# Changing a minibinder against acyl carrier protein

The target is the acyl carrier protein of Verminephrobacter aporrectodeae.

Target sequence: MTQSANYLAEVRTLIAKLTDNFVDSSTVMPETSLSALGVDSLTTVNLMVSLAETADVDLEDYFDEIETPATVGDLCRIAGLFADGKASSSCT

Starting binder sequence: QHFSRRTQRMIMRTLRHMVRRRLRRLRRRRHHHHLSAEQEETIEMSEAGIAILDEGDATDDQLAEIAAILN

A model of the two together, with the target as the first chain:
Amino acid sequence: MTQSANYLAEVRTLIAKLTDNFVDSSTVMPETSLSALGVDSLTTVNLMVSLAETADVDLEDYFDEIETPATVGDLCRIAGLFADGKASSSCT
Amino acid sequence: QHFSRRTQRMIMRTLRHMVRRRLRRLRRRRHHHHLSAEQEETIEMSEAGIAILDEGDATDDQLAEIAAILN
């Protein structure tokens, strides 16, 4: 399954936006380390918050399911988790 | 620009969770092993950071300093 590829474009765009275009999004791959891109822990948290806001989910509901992301692929996985959770919230 | 008030609140809640999780893991490790001076300092910084976050009025500089605990 290429789940990370499904959200990579969204994550690339968000990283570029939140780093004020310091990061060249074309160089970003799922295996790319966030620290290697110069993304500090605060920006990483902002990325997670922004992903949850975009997906219209409450990040606090996912705290037990996510660890601190280290790579871009980790963010893609989190984006997919939020998208799945949004679909499930309408099925109770 | 600056974080919106809603975004800042979510950042603070998320940092609080992440720092609390790291603090619990260090405290569990201390129960079984001696910690290094650096690890003991991390516990102290984590406890102080959580107290600041619980006040609800952390500055951007304070948020960045607290986030650095996670590095």

All structures and outcomes here come from computational prediction, and real binding may differ.

## Tryptophan in place of Phe3, phenylalanine in place of Met10, lysine in place of Met18 and Arg21

Is this mutant predicted to bind more tightly or more loosely than the incumbent, the best design so far? Far more loosely, so the starting binder stays.

In that binder, loop residue Phe3 touches target Asn46. Along the first helix, Met10 meets target Val49, Met18 meets target Val45 and Thr68, and Arg21 forms a salt bridge with target Glu67 and a hydrogen bond to the Ile66 backbone. The mutant has no reliable docking position. Lys18 may put charge against a nonpolar surface, but no change can be blamed individually.

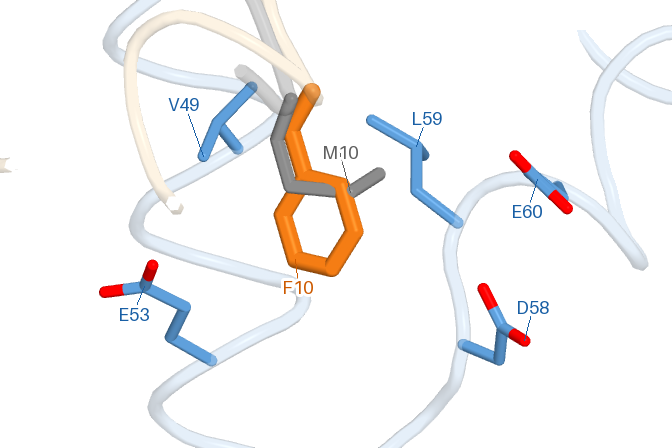
Phenylalanine in place of Met10 near target Val49, Leu59 and Glu60, with the old side chain gray, the new one orange and target residues blue. The close-ups each come from a single predicted structure, whose polar contacts are dashed; a bond that most other predictions lack is treated as absent in the text.

## Isoleucine in place of Thr14

Is isoleucine tolerated here without loss of predicted affinity? Yes, with affinity about unchanged, and the incumbent stays.

Thr14, in the first helix, rests against target Val45, Leu59 and Phe63. Isoleucine keeps the latter pair and trades Val45 for Met48, while binder Met18 also loses Val45. This nonpolar patch seems to accept either branched side chain, rearranging its contacts for no net gain.

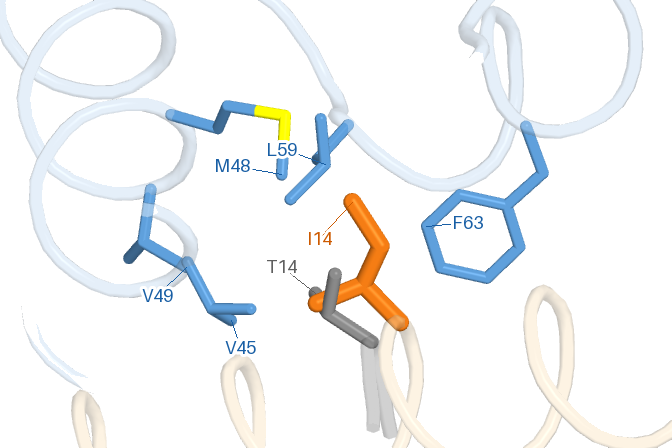
Isoleucine in place of Thr14 among target Val45, Met48, Leu59 and Phe63.

## Arginine in place of Phe3, isoleucine in place of Val19, lysine in place of Arg21, leucine in place of Ala67

For predicted binding, is this mutant an improvement or a regression? A large regression.

No convincing complex emerges. Val19 has no consistent target contact to lose, but Phe3 and Arg21 do, and Ala67, in the third helix, sits against target Ser41 and Leu42. Leucine may crowd that spot, though the changes cannot be separated.

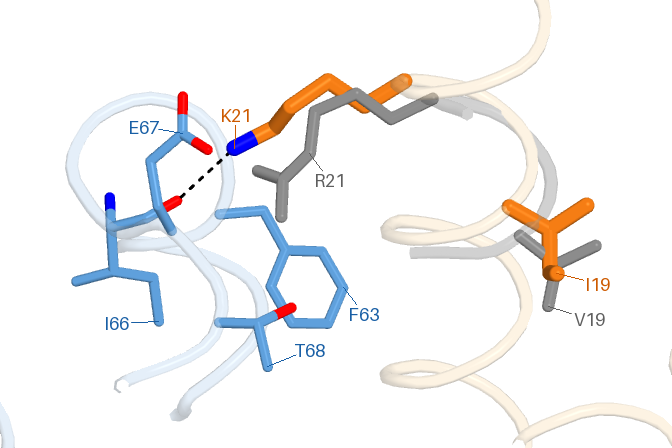
Lysine in place of Arg21 and isoleucine in place of Val19, with target Phe63, Ile66, Glu67 and Thr68.

## Leucine in place of Arg13

How does this change alter modelled recognition of the target? Hardly at all, and the incumbent is kept.

Arg13, in the first helix, forms a salt bridge with target Glu60, whereas leucine only grazes target Glu60 and Phe63. The bridge appears dispensable, perhaps because water competes for both charges.

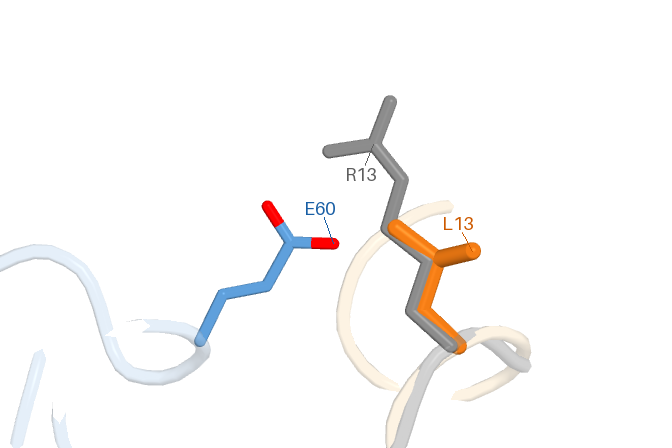
Leucine in place of Arg13 beside target Glu60.

## Methionine in place of Ala67

Which is expected to bind more tightly, this mutant or the incumbent? The incumbent, by a wide margin.

This change alone leaves the binder without a credible placement. Alanine's methyl group lies against target Ser41 and Leu42, and the likely explanation is that a longer side chain has no room there.

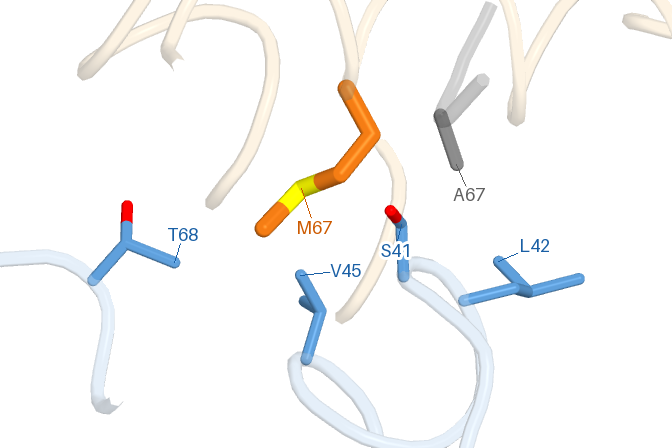
Methionine in place of Ala67 near target Ser41, Leu42 and Val45.

## Tyrosine in place of His17, threonine in place of Ala67

Does this mutant bind more tightly or more loosely in the prediction? Much more loosely.

Tyr17, in the first helix, keeps histidine's contact with target Phe63 and adds a hydrogen bond to target Asp64. Thr67 still meets target Ser41 and Leu42, while binder Met18 loses target Val45. These contacts do not explain so large a drop. Crowding at binder position 67 is plausible, but tyrosine could share the blame.

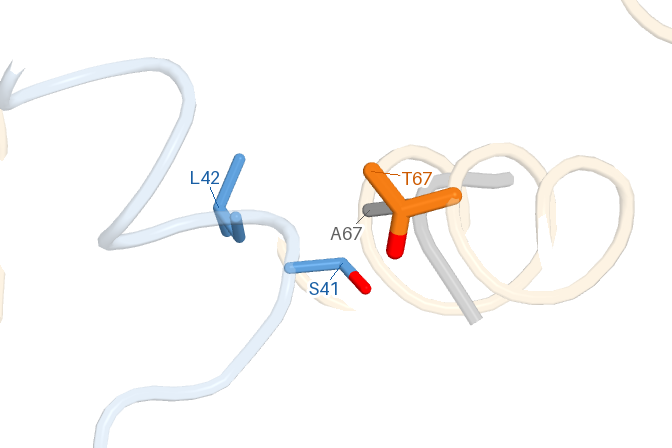
Threonine in place of Ala67 beside target Ser41 and Leu42.

## Arginine in place of Thr7

Is arginine tolerated here without loss of computed affinity? Yes, and affinity even improves, making this mutant the incumbent.

Thr7, early in the first helix, scarcely reaches target Asn46, Val49 and Glu53. Arginine lies along Val49, hydrogen-bonds to target Asn46 and Ser50, and forms a salt bridge with Glu53. Its long stem and positive tip seem well matched to a nonpolar spot bordered by polar and acidic groups.

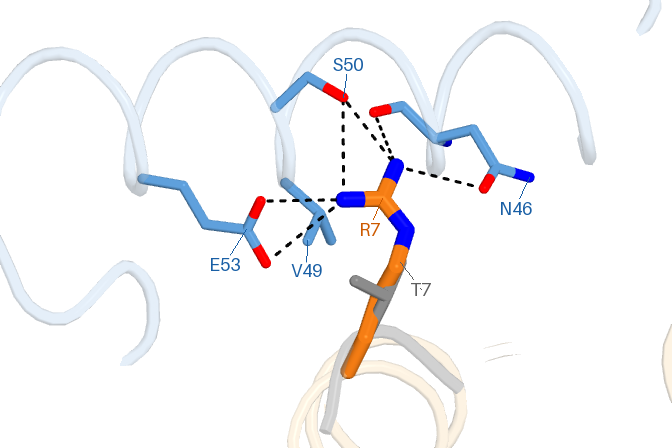
Arginine in place of Thr7 among target Asn46, Val49, Ser50 and Glu53.

## Glutamine in place of Leu15

Does this change improve or set back predicted binding? It sets it back severely.

Leu15, in the first helix, touches target Val45, and with glutamine the binder finds no dependable position. A polar amide probably suits this greasy spot poorly. Leucine may also support the binder's own fold, since the Leu13 mutant loses the same contact harmlessly.

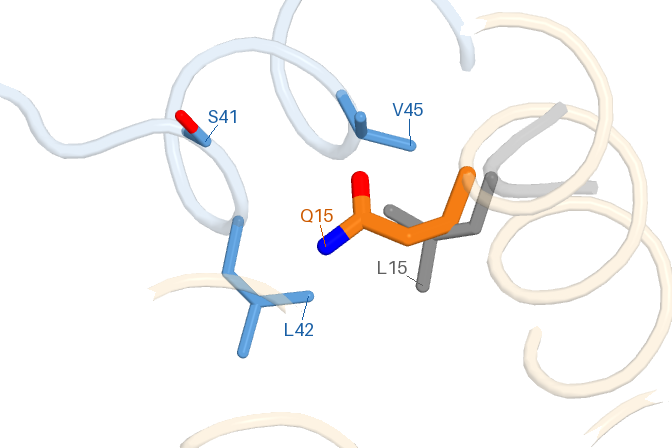
Glutamine in place of Leu15 near target Ser41, Leu42 and Val45.

## Valine in place of Arg7, leucine in place of Ile11, arginine in place of Leu15, glutamine in place of Met18

What happens to predicted recognition? It worsens sharply.

The complex becomes too uncertain to assign contacts. Valine cannot supply Arg7's polar bonds, and Ile11, Leu15 and Met18 all touch target Val45 in the incumbent. Making positions 15 and 18 polar probably undermines that nonpolar cluster, although no change is isolated.

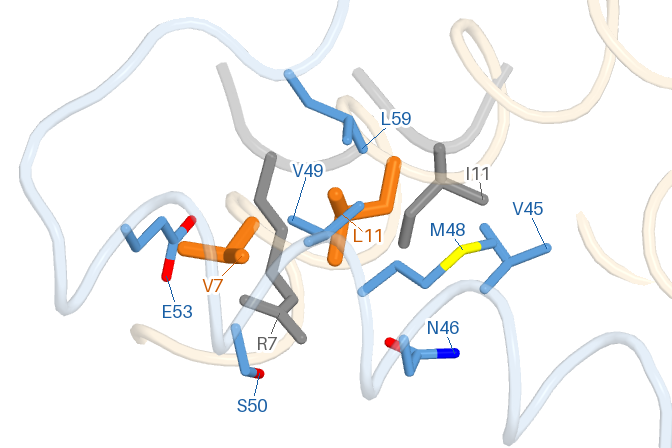
Valine in place of Arg7 and leucine in place of Ile11, laid onto the earlier design's pose near target Val45, Asn46, Val49 and Glu53.

## Glutamate in place of Arg7, lysine in place of Arg21

Between this mutant and the incumbent, which has the tighter modelled binding? The incumbent, by far.

Glu7 gives up arginine's bonds and puts a negative charge near target Glu53. Lys21 retains the links to target Glu67 and the Ile66 backbone but loses a hydrogen bond to target Thr68. Charge repulsion is the likelier cause, though lysine may contribute.

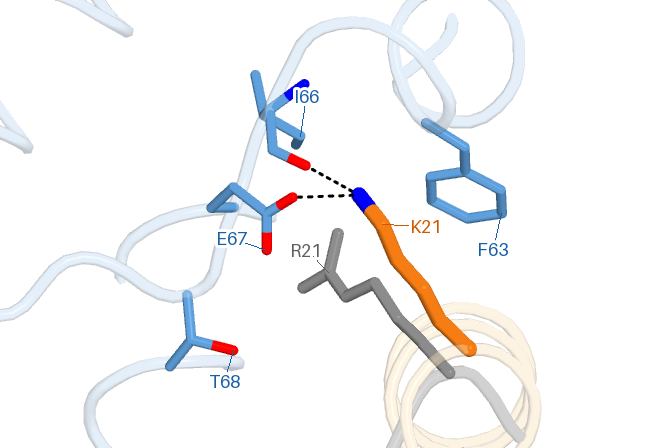
Lysine in place of Arg21 near target Ile66, Glu67 and Thr68.

## Alanine in place of Thr14 and Leu15, lysine in place of Ala64, isoleucine in place of Leu70

Should we expect tighter or looser binding from this mutant? Far looser.

No trustworthy arrangement is found. The alanines shorten side chains that meet target Val45 and, for Thr14, target Leu59 and Phe63. Ala64, in the third helix, only brushes target Leu42, as loop residue Leu70 does target Ser41. Lost packing and a bulky Lys64 are both possible causes.

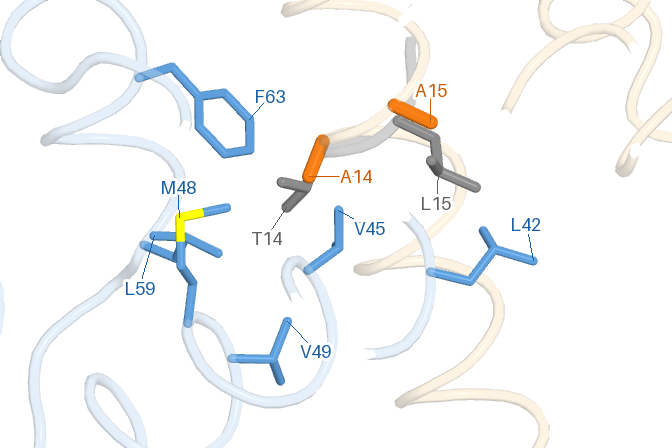
Alanine in place of Thr14 and Leu15 near target Val45, Leu59 and Phe63.

## Proline in place of Asn71

Is proline tolerated at the binder's last residue? Yes, predicted affinity is about the same, and the incumbent stays.

Asn71 hydrogen-bonds to target Ser41, whereas proline merely skims target Thr68. Meanwhile, binder Phe3 gains contact with target Leu42 and Asn46. Either such gains compensate, or bonds at a flexible chain end count for little.

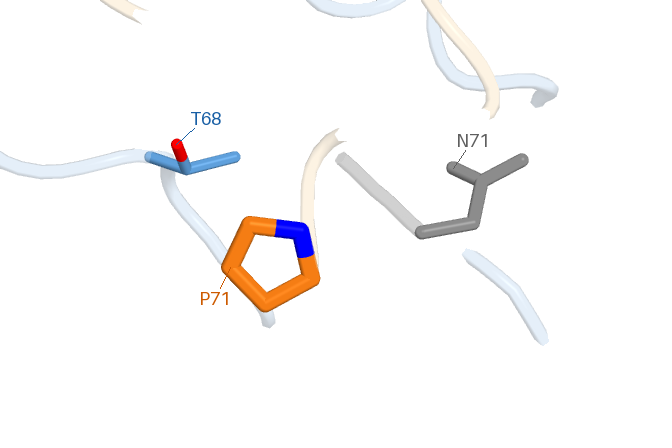
Proline in place of Asn71 near target Thr68, with the old binder laid onto the new pose.

## Leucine in place of Thr14, asparagine in place of Arg25

Is this mutant a step forward or back in predicted binding? A step back.

Leu14 keeps threonine's partners and adds target Met48, though binder Leu15 loses target Val45. Asn25, further along the first helix, cannot maintain arginine's salt bridge with target Glu67. Since isoleucine is tolerated at position 14, the lost bridge is a reasonable suspect, but leucine's different shape could matter too.

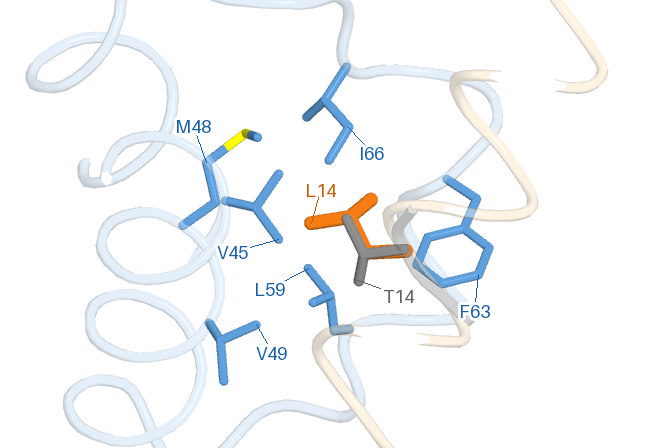
Leucine in place of Thr14 among target Val45, Met48, Leu59 and Phe63.

## Arginine in place of His2, proline in place of Asn71

How do these changes affect computed recognition? It improves, and both pass into the new incumbent.

Neither histidine nor arginine at loop position 2 holds a lasting target contact, and Pro71 again gives up the bonds to target Ser41. Binder Phe3, Arg7 and Ile11 gain packing against target Leu42, Ser50 and Asn46, respectively. Proline alone is neutral, which points to Arg2 or the combination. Long-range attraction to the acidic target is possible, but direct contacts do not establish the cause.

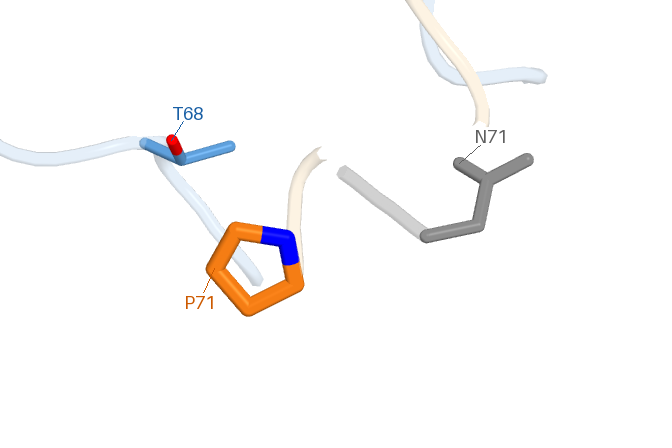
Proline in place of Asn71 beside target Thr68, with the old binder laid onto the new pose.

## Leucine in place of Ala64

Which does the prediction favor as the tighter binder, this mutant or the incumbent? The incumbent, strongly.

Leucine presses against target Leu42, which alanine only brushes, but binder Phe3 and Leu63 both lose their hold on that residue. The added bulk seems to displace its neighbours, and gains along the first helix do not compensate.

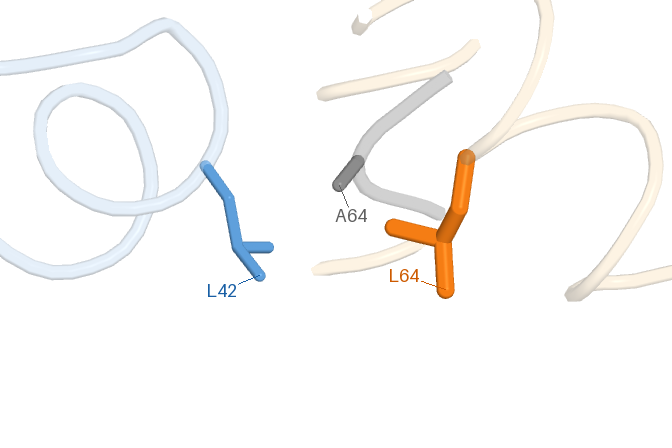
Leucine in place of Ala64 beside target Leu42.

## Methionine in place of Arg7, glutamine in place of Arg13, threonine in place of Arg21 and Ala64

Is this mutant's expected grip tighter or looser than the incumbent's? Much looser.

Met7 still touches target Val49 but makes none of arginine's polar bonds. Gln13 drops the bridge to target Glu60, Thr21 loses target Glu67 and the nearby backbone, and Thr64 remains marginal at target Leu42. Because Arg13 is dispensable on its own, losing Arg7 and Arg21 probably matters more.

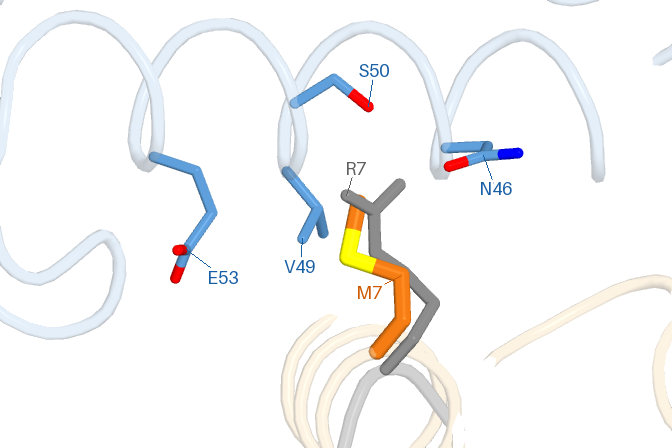
Methionine in place of Arg7 near target Asn46, Val49, Ser50 and Glu53.

## Lysine in place of Met10, leucine in place of His17, alanine in place of Glu41, threonine in place of Asp60

Are these changes tolerated without loss of predicted affinity? Yes, affinity improves, and all are carried forward.

Lys10 keeps methionine's contact with target Val49 and adds a salt bridge to target Glu53. Leu17 loses histidine's hydrogen bond to the target Phe63 backbone but nestles against target Glu60 and Phe63. Binder position 41, in the second helix, stays off the interface, and position 60, in the third, stays at the fringe of target Leu42. Removing their negative charges may ease repulsion from the target, but no change earns the credit alone.

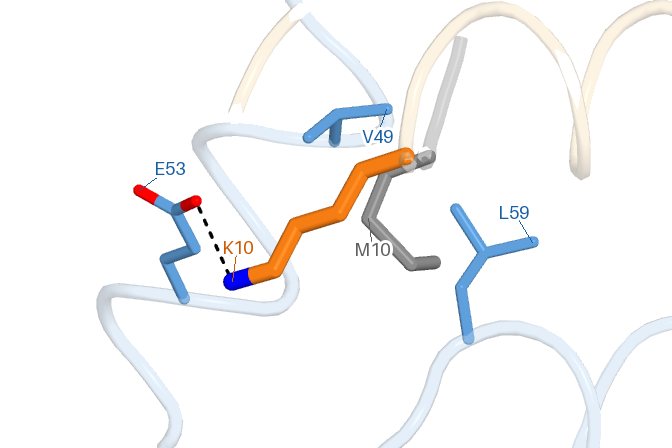
Lysine in place of Met10 near target Val49, Glu53 and Leu59.

## What this target wants from a binder

The best design carries Arg2, Arg7, Lys10, Leu17, Ala41, Thr60 and Pro71. It is predicted to bind far better than the starting binder, with a confidently modelled interface.

Final sequence: QRFSRRRQRKIMRTLRLMVRRRLRRLRRRRHHHHLSAEQEATIEMSEAGIAILDEGDATTDQLAEIAAILP

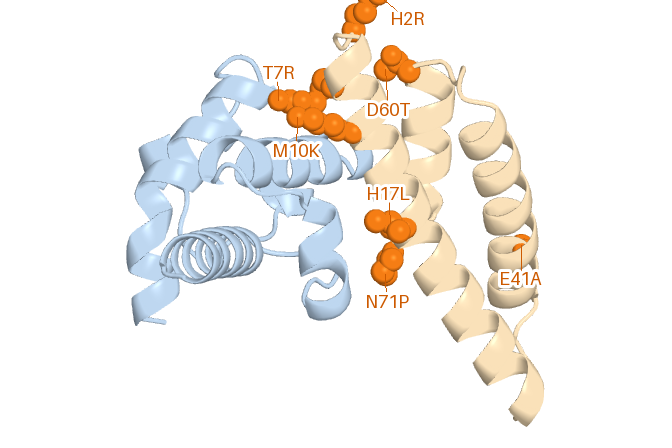
The whole final complex, with the target pale blue, the binder pale orange and side chains that differ from the start as orange spheres.

The predictions favor a first helix with a largely nonpolar middle and positive flanks. Binder Thr14, Leu17 and Met18 cover the patch formed by target Val45, Met48, Leu59 and Phe63, with Ile11 against target Asn46 and position 15 best left as leucine. On one flank, Arg7 has the clearest individual support, joining Lys10 at target Val49 and Glu53. On the other, Arg21 bonds to the target backbone at Phe63 and Ile66, and Arg25 pairs with target Glu67.

Binder Phe3 and Leu63 meet target Leu42, where the predictions favor small alanines at binder positions 64 and 67. Positions 13 and 71 are more forgiving. The predictions argue against bulk near target Ser41 and Leu42, polar side chains at binder position 15 and, less certainly, polarity at position 18 or negative charge facing target Glu53.